Client: The target is a nuclear transport factor 2 family protein from Carboxylicivirga.

Target sequence: MKTFSNFKANKDIKPIKDVLDTLVIAQESGDINAFSKCFYKGNNITNIGTDIDEIWHDWESFYSSIKPALSSNSNYTIATKDTHINLSKNKDVAWYYQLLDTSIETKGEQQRLEGFRHTGVLEKINNSWQIVQSHVSLPDNNFRQA

Starting binder: SFRDAVERHLEGLSPAERERIAASPEAQVDFAESVLEAEGGRYTWRDAIALLVFFGALYRLVRKVLRRKQ

A model of the two together, with the target as the first chain:
Amino acid sequence: MKTFSNFKANKDIKPIKDVLDTLVIAQESGDINAFSKCFYKGNNITNIGTDIDEIWHDWESFYSSIKPALSSNSNYTIATKDTHINLSKNKDVAWYYQLLDTSIETKGEQQRLEGFRHTGVLEKINNSWQIVQSHVSLPDNNFRQA
Amino acid sequence: SFRDAVERHLEGLSPAERERIAASPEAQVDFAESVLEAEGGRYTWRDAIALLVFFGALYRLVRKVLRRKQ
Repeated sequence: MKTFSNFKANKDIKPIKDVLDTLVIAQESGDINAFSKCFYKGNNITNIGTDIDEIWHDWESFYSSIKPALSSNSNYTIATKDTHINLSKNKDVAWYYQLLDTSIETKGEQQRLEGFRHTGVLEKINNSWQIVQSHVSLPDNNFRQA
Repeated sequence: SFRDAVERHLEGLSPAERERIAASPEAQVDFAESVLEAEGGRYTWRDAIALLVFFGALYRLVRKVLRRKQ
């Protein structure tokens, strides 16, 4: 979907989408508690960001890195342009992708970076959907701004 | 890379200036803008935003430089 999701809520998908929406809001507001609730806090998960140093293989390392940084990242907005969610047959695993656009205001100008891809996997653990793998990336390149 | 440029510019600042940048999202955005300007159009806001959003790459780079200067 190019600009917004036609994703229709239903009983099985809605709680998964609610986790993803909560994560967006938590990142915009610097809410580490809401952020943390979105993730499974285990030793064999993977979370990957856009920078070369942003790959974490357990919750403790991820949380330790993100907690102090998240409160410093509360000055931008995230527009969810598209969300696609799939469920396993047993409805205990979900995988998704989102297209996310970001905006930061600087000296009265809006600076935008569009086309982030956020993908991942959630598991339903103790009747709660939790992210067990996430990856945020940008498409490689571009350069022709002239 | 823009990340390398940011690191070089941070190394030229005092520890107090680095702490100020680490403490404030607004200061981080302002600093990133100053690096874009100093680099004379080599980089764009695409490069800067990629360090500012989601997981705080610019914040973590500031802390990395602060640790090295200790």

Consultant: All structures and binding changes here are a computational model's predictions, not observations.

Client: How would you categorise a binder with alanine in place of Val29 and leucine in place of Phe54?

Consultant: Strongly affinity-reducing, by prediction, with no reliable pose. The binder's Val29, in helix 3, rests on target Ile104. Its Phe54, in the loop between helices 4 and 5, sits among target Ile78, Leu100, Thr102, Phe116 and Val136, with a backbone hydrogen bond to Tyr76. Both replacements are smaller and may leave hydrophobic space unfilled.

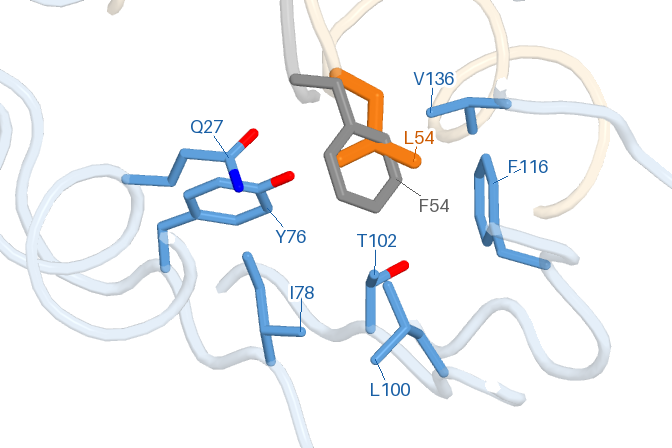
Leucine (orange) in place of Phe54 (gray), with target residues including Tyr76, Ile78 and Phe116 in blue. The close-ups each come from a single predicted structure, whose polar contacts are dashed; the discussion ignores those that don't recur across predictions.

Client: Could tyrosine in place of Arg3 and methionine in place of Arg60 boost affinity?

Consultant: No, predicted binding falls sharply. In helix 1, the binder's Arg3 forms salt bridges with target Asp51 and Asp53. In helix 5, its Arg60 pairs with target Glu54 and lies against Trp56. Neutral replacements probably forfeit the attraction to this acidic loop.

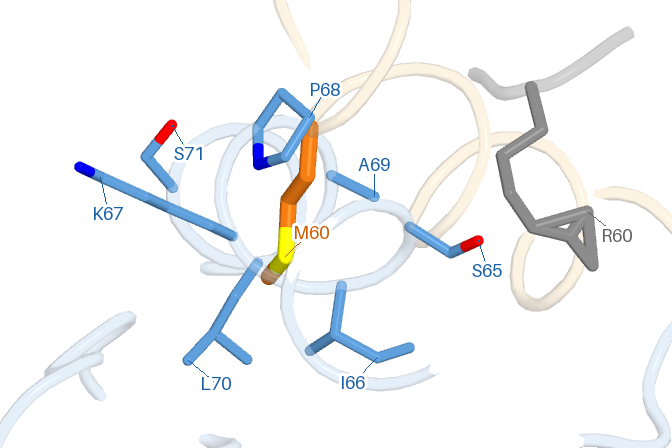
Methionine in place of Arg60, laid onto the parent's pose, with target Ile66, Lys67 and Pro68.

Client: What would you expect from methionine in place of Val53 and tyrosine in place of Phe54?

Consultant: Expect much weaker binding. The binder's Val53 nestles against target Tyr76, Thr102 and Phe116. Methionine is longer, and tyrosine brings a hydroxyl into the largely nonpolar pocket next door. Either could spoil the fit.

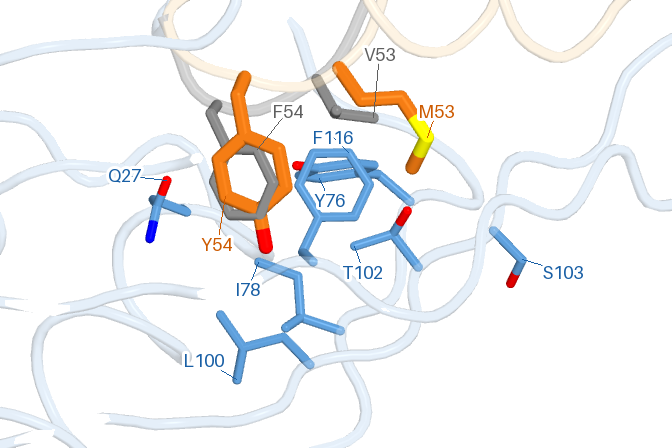
Methionine in place of Val53 and tyrosine in place of Phe54, with target Tyr76, Thr102 and Phe116.

Client: Hypothetically, how would the binder fare with leucine in place of Val53, proline in place of Phe54, tyrosine in place of Phe55 and phenylalanine in place of Gly56?

Consultant: Far worse, the model predicts. The binder's Phe55 occupies a pocket lined by target Phe35, Gly49, Glu54, Trp56, Phe62, Ile66 and Val136. Proline stiffens the binder's loop and removes an aromatic ring, while losing glycine restricts how it turns. The loop may no longer present its side chains properly.

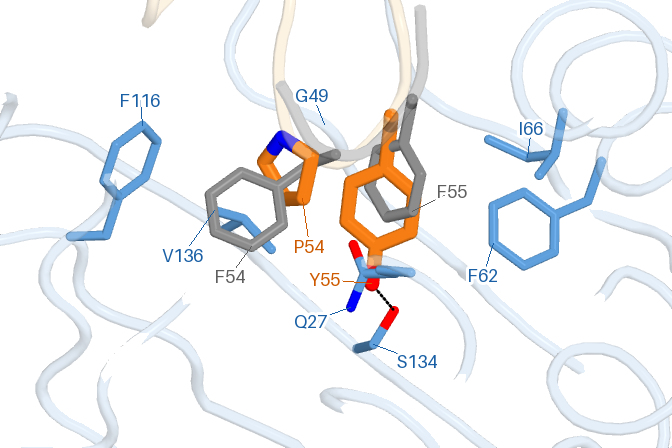
Proline in place of Phe54 and tyrosine in place of Phe55, with target Phe62, Ile66 and Phe116.

Client: How do histidine in place of Arg46 and lysine in place of Leu52 compare with the parent sequence?

Consultant: Predicted binding is severely impaired. Both sit in binder helix 4, with Arg46 against target Leu113 and Leu52 against Ile104. Histidine has less reach, and lysine puts a charge beside a hydrophobic strand residue. Either might be responsible.

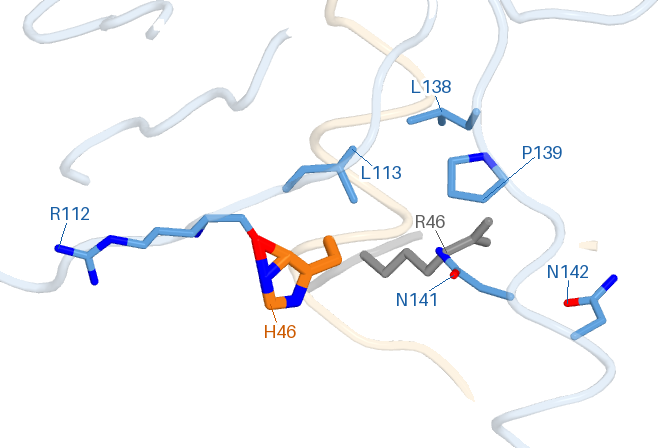
Histidine in place of Arg46, with target Arg112, Leu113 and Asn142.

Client: Is the mutant with valine in place of Phe54 and serine in place of Tyr59 a downgrade?

Consultant: Yes, a large predicted downgrade. The binder's Tyr59, in helix 5, covers target Pro68 and Ala69. Serine offers little surface there, and valine probably cannot reach as deeply as Phe54 does.

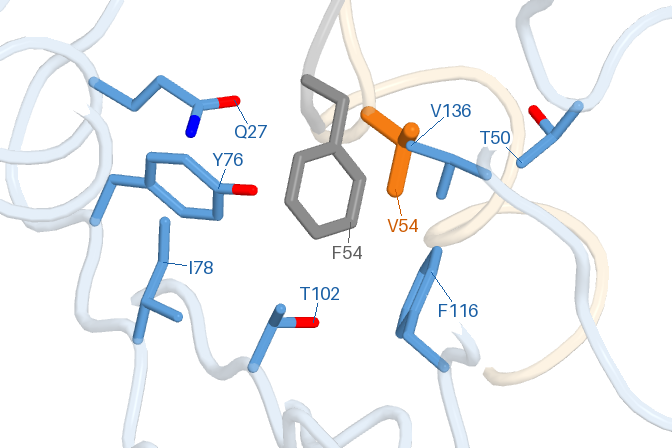
Valine in place of Phe54, with target Tyr76, Ile78 and Phe116.

Client: Categorise tyrosine in place of Arg3, lysine in place of Leu51, valine in place of Phe55 and asparagine in place of Arg60.

Consultant: Strongly affinity-reducing in the model. The binder loses both arginines facing the acidic loop, along with the Phe55 ring. Its Leu51 only grazes target Asp51, and any attraction lysine adds there seems insufficient to compensate.

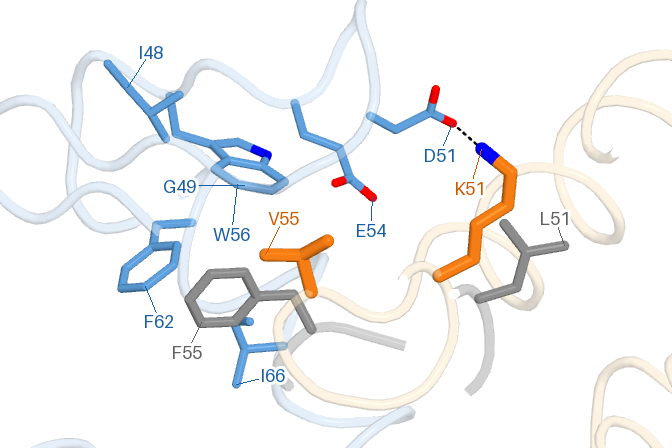
Lysine in place of Leu51 and valine in place of Phe55, with target Asp51, Trp56 and Phe62.

Client: Could isoleucine in place of Val29 and methionine in place of Leu52 strengthen binding?

Consultant: Yes, binding is predicted to improve. The binder's Ile29 keeps target Ile104 and extends to Asn75 and Thr106, while Met52 retains its contact with Ile104. Binder Arg46 also gains a hydrogen bond to target Asn142. Fuller packing may help, though neither change is tested alone. This becomes the parent sequence.

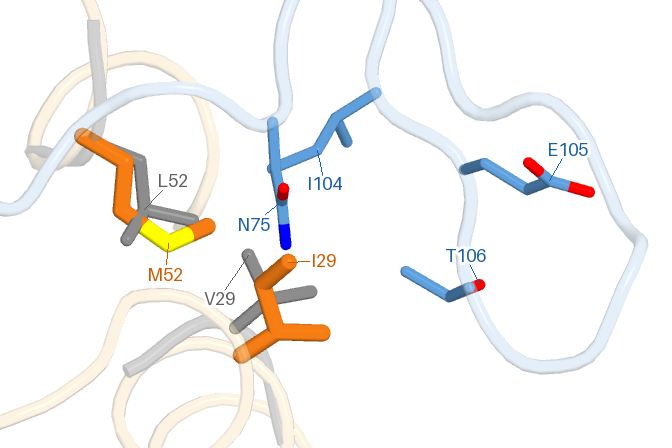
Isoleucine in place of Val29 and methionine in place of Leu52, with target Asn75, Ile104 and Thr106.

Client: What should I expect from tyrosine in place of Phe54 and isoleucine in place of Phe55?

Consultant: Expect far weaker binding. In this parent, the backbone of binder Phe54 hydrogen-bonds to target Gln27 as well as Tyr76. An added hydroxyl may disturb that seating, and branched isoleucine is a poor mimic of the neighbouring flat ring.

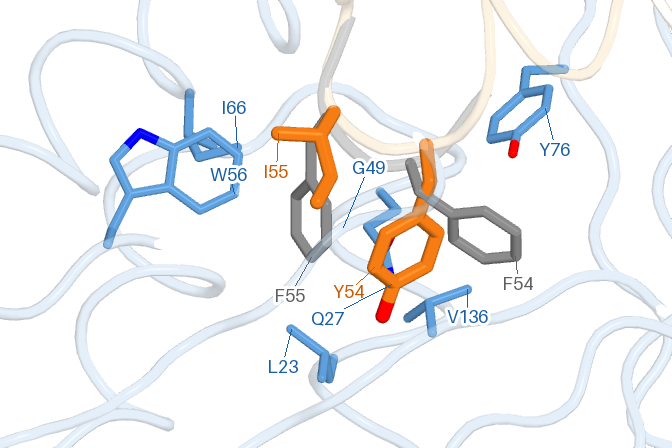
Tyrosine in place of Phe54 and isoleucine in place of Phe55, with target Gln27, Trp56 and Tyr76.

Client: How would the binder do with valine in place of Glu26 and arginine in place of Phe54?

Consultant: Much worse, by prediction. The binder's Glu26 merely brushes target Asn75, so suspicion falls on arginine, whose charge would be costly to bury among target Ile78, Leu100 and Phe116.

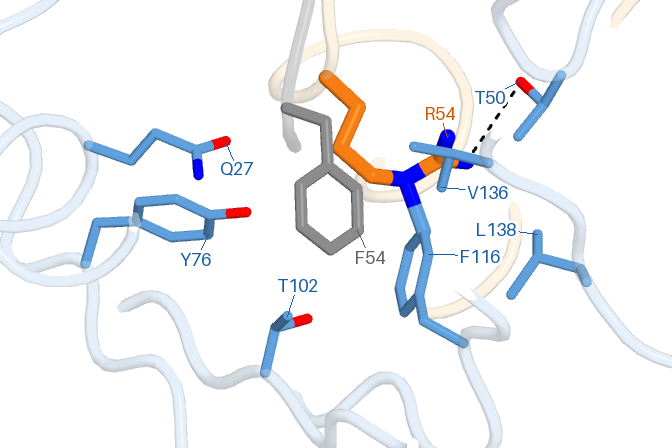
Arginine in place of Phe54, with target Tyr76, Phe116 and Val136.

Client: Report the outcome for valine in place of Ile29, isoleucine in place of Glu33, aspartate in place of Arg46 and threonine in place of Lys64.

Consultant: Modelled binding is greatly impaired. The parent's Glu33 and Lys64 form salt bridges with target Lys107 and Asp53 respectively, which the replacements cannot make. Aspartate is probably too short to match Arg46 at target Leu113 and Asn142, and valine undoes the earlier enlargement. These possible costs cannot be separated.

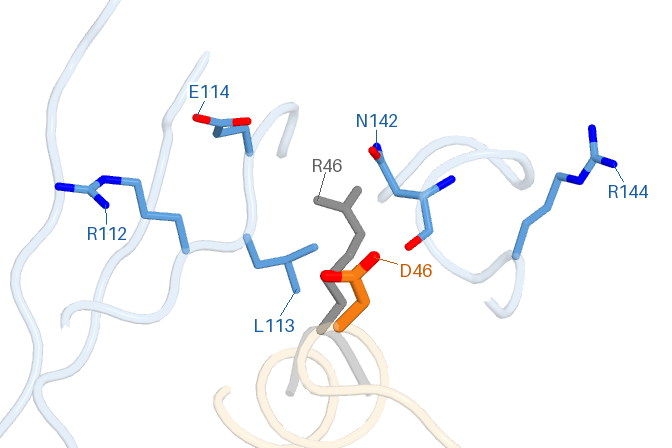
Aspartate in place of Arg46, laid onto the parent's pose, with target Leu113, Asn142 and Arg144.

Client: Would proline in place of Ala50 and glutamate in place of Arg67 be a downgrade?

Consultant: No, a predicted upgrade. In binder helix 4, Ala50 only skims target Leu113 and Leu138, whereas proline settles against both. Position 67 has no lasting contact either way, and binder Arg46 loses its hydrogen bond to target Asn142. Proline's nonpolar ring may supply the gain despite its usual cost in a helix. Both changes enter the parent sequence.

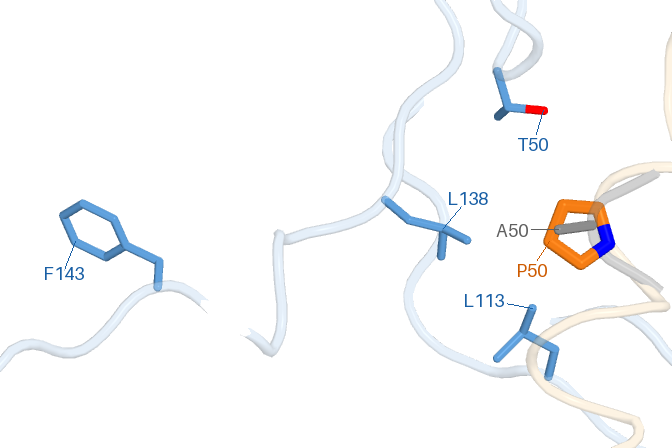
Proline in place of Ala50, with target Thr50, Leu113, Leu138 and Phe143.

Client: Where would you class histidine in place of Gln28 and lysine in place of Phe55?

Consultant: As strongly affinity-reducing, computationally. The binder's Gln28 has only a glancing contact with target Ser72. The likelier problem is lysine, which brings a charge into a pocket rich in aromatic rings.

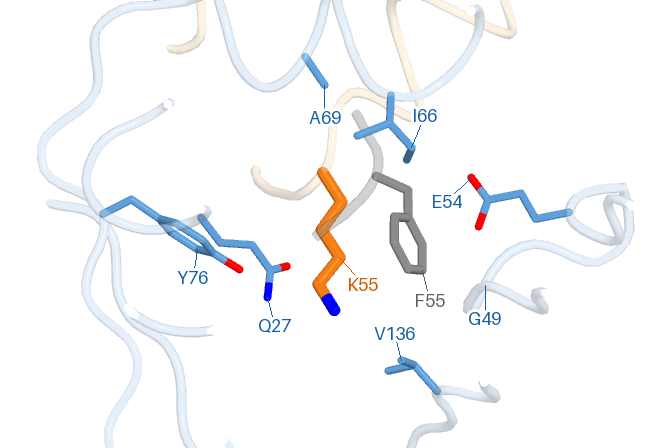
Lysine in place of Phe55, with target Glu54, Ile66 and Val136.

Client: Could asparagine in place of Arg3 and aspartate in place of Arg60 raise affinity?

Consultant: No, predicted affinity drops steeply. Neither replacement can form the parent's salt bridges to target Asp51, Asp53 and Glu54, and aspartate may be repelled by that loop.

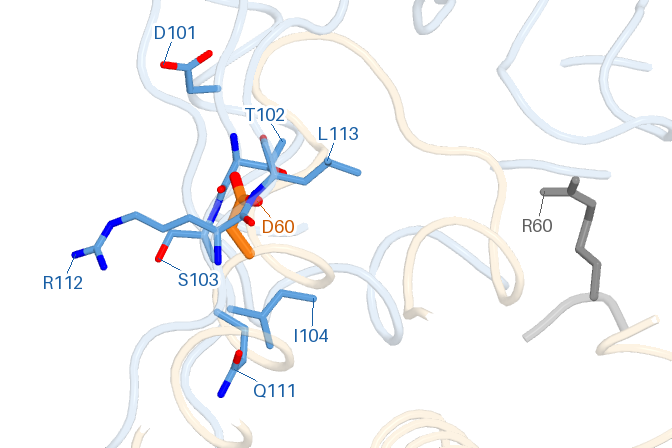
Aspartate in place of Arg60, laid onto the parent's pose, with target Ile104, Gln111 and Arg112.

Client: What do you anticipate from leucine in place of Ile49 and tyrosine in place of Phe55?

Consultant: Expect weaker binding, though the complex keeps a credible pose. The binder's Leu49 meets target Ile104, Gln111, Arg112 and Leu113, just as isoleucine does. Tyr55 stays in the pocket but loses target Glu54 and Val136, and binder Met52 slips off Ile104. The ring seems to be accommodated, with its hydroxyl perhaps shifting the fit.

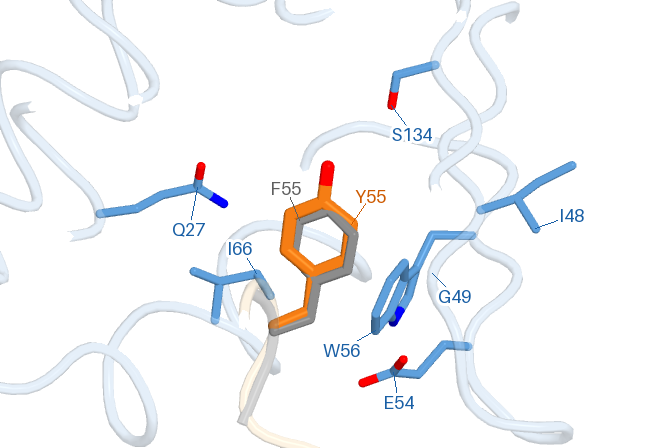
Tyrosine in place of Phe55, with target Gly49, Glu54, Trp56 and Ile66.

Client: Would alanine in place of Glu37 and threonine in place of Phe55 help or hurt?

Consultant: They hurt badly in the prediction. The binder's Glu37 makes no consistent contact, which points to threonine as probably too small and polar for the pocket around target Trp56 and Phe62.

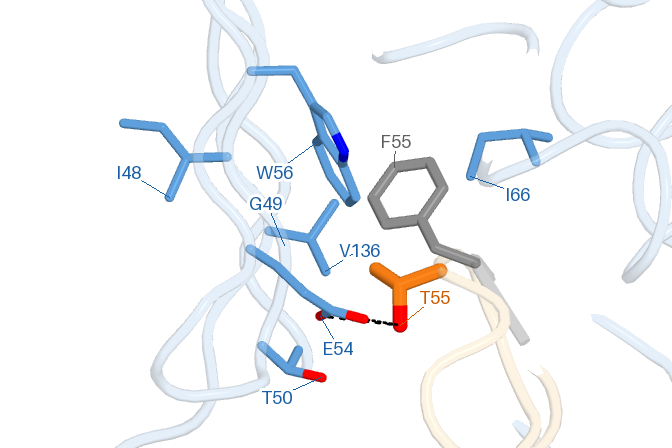
Threonine in place of Phe55, with target Trp56, Ile66 and Val136.

Client: How do glutamate in place of Gln28, alanine in place of Arg46, glycine in place of Val53 and arginine in place of Phe54 fare against the parent?

Consultant: Computed binding is heavily impaired. Binder position 28 is peripheral, but alanine and glycine strip away side chains that cover target Leu113, Tyr76 and Phe116. Arginine again places a charge at a hydrophobic site, so several penalties may combine.

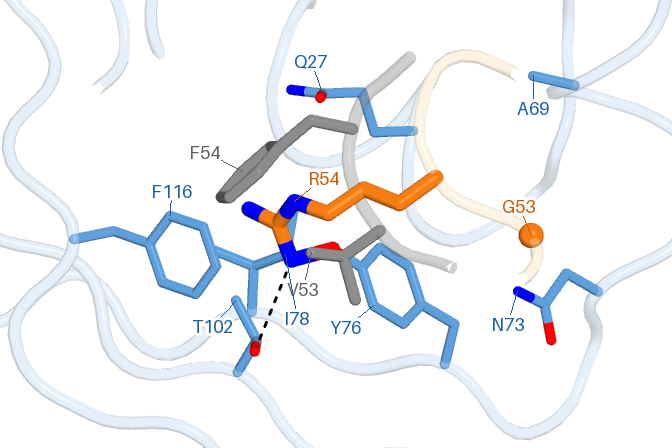
Glycine in place of Val53 and arginine in place of Phe54, with target Tyr76, Ile78 and Phe116.

Client: Is a mutant with arginine in place of Gly12, leucine in place of Arg18, threonine in place of Ile29 and leucine in place of Ala32 a downgrade?

Consultant: No, it is a predicted upgrade, and all these changes carry forward. The binder's Thr29 keeps target Ile104 but gives up Asn75 and Thr106, while the backbone of binder Pro25 gains a hydrogen bond to Asn75. The other changed positions stay out of steady contact, so the interface does not clearly explain the gain.

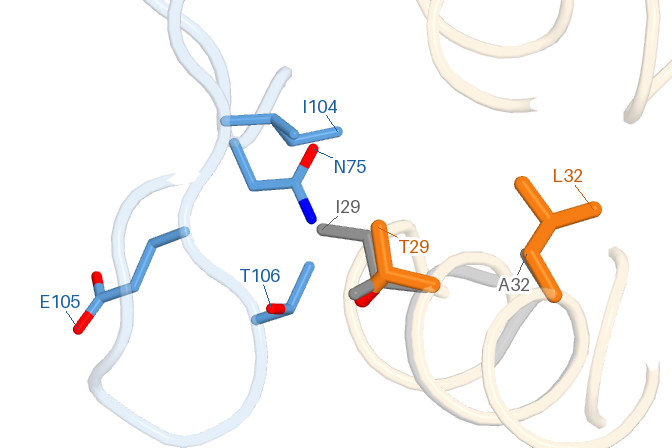
Threonine in place of Ile29 and leucine in place of Ala32, with target Asn75, Ile104 and Thr106.

Client: Which design is best overall?

Consultant: That last mutant, with a confidently modelled interface and predicted binding far better than at the start. It carries Arg12, Leu18, Thr29, Leu32, Pro50, Met52 and Glu67.

Final binder: SFRDAVERHLERLSPAELERIAASPEAQTDFLESVLEAEGGRYTWRDAIPLMVFFGALYRLVRKVLERKQ

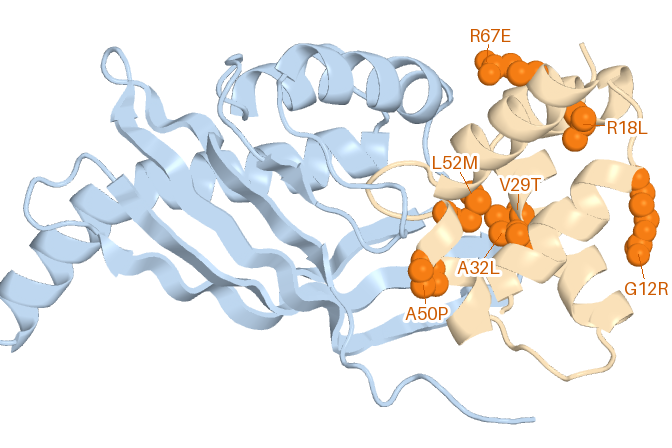
The final complex, with the target pale blue, the binder pale orange and side chains differing from the start as orange spheres.

Client: What does this target want from a binder?

Consultant: The predictions favor a hydrophobic loop of Val53, Phe54 and Phe55, with one ring beside target Phe116 and the other beside Trp56 and Phe62. Every mutant altering either ring fares worse, though always with accompanying changes. They also favor keeping binder Arg3 and Arg60, only ever changed together, opposite the target's acidic loop, and Tyr59 over target Pro68 and Ala69.

Along the target strands bearing Ile104 and Leu113, the favored binder offers nonpolar surface from Trp45, Ile49, Pro50, Met52 and the long stem of Arg46. Its position 29 accepts valine, isoleucine or threonine, all beta-branched.

The predictions argue against shrinking either central phenylalanine, putting a hydroxyl or charge in their pockets, or removing the positive charges that face target Asp51, Asp53 and Glu54.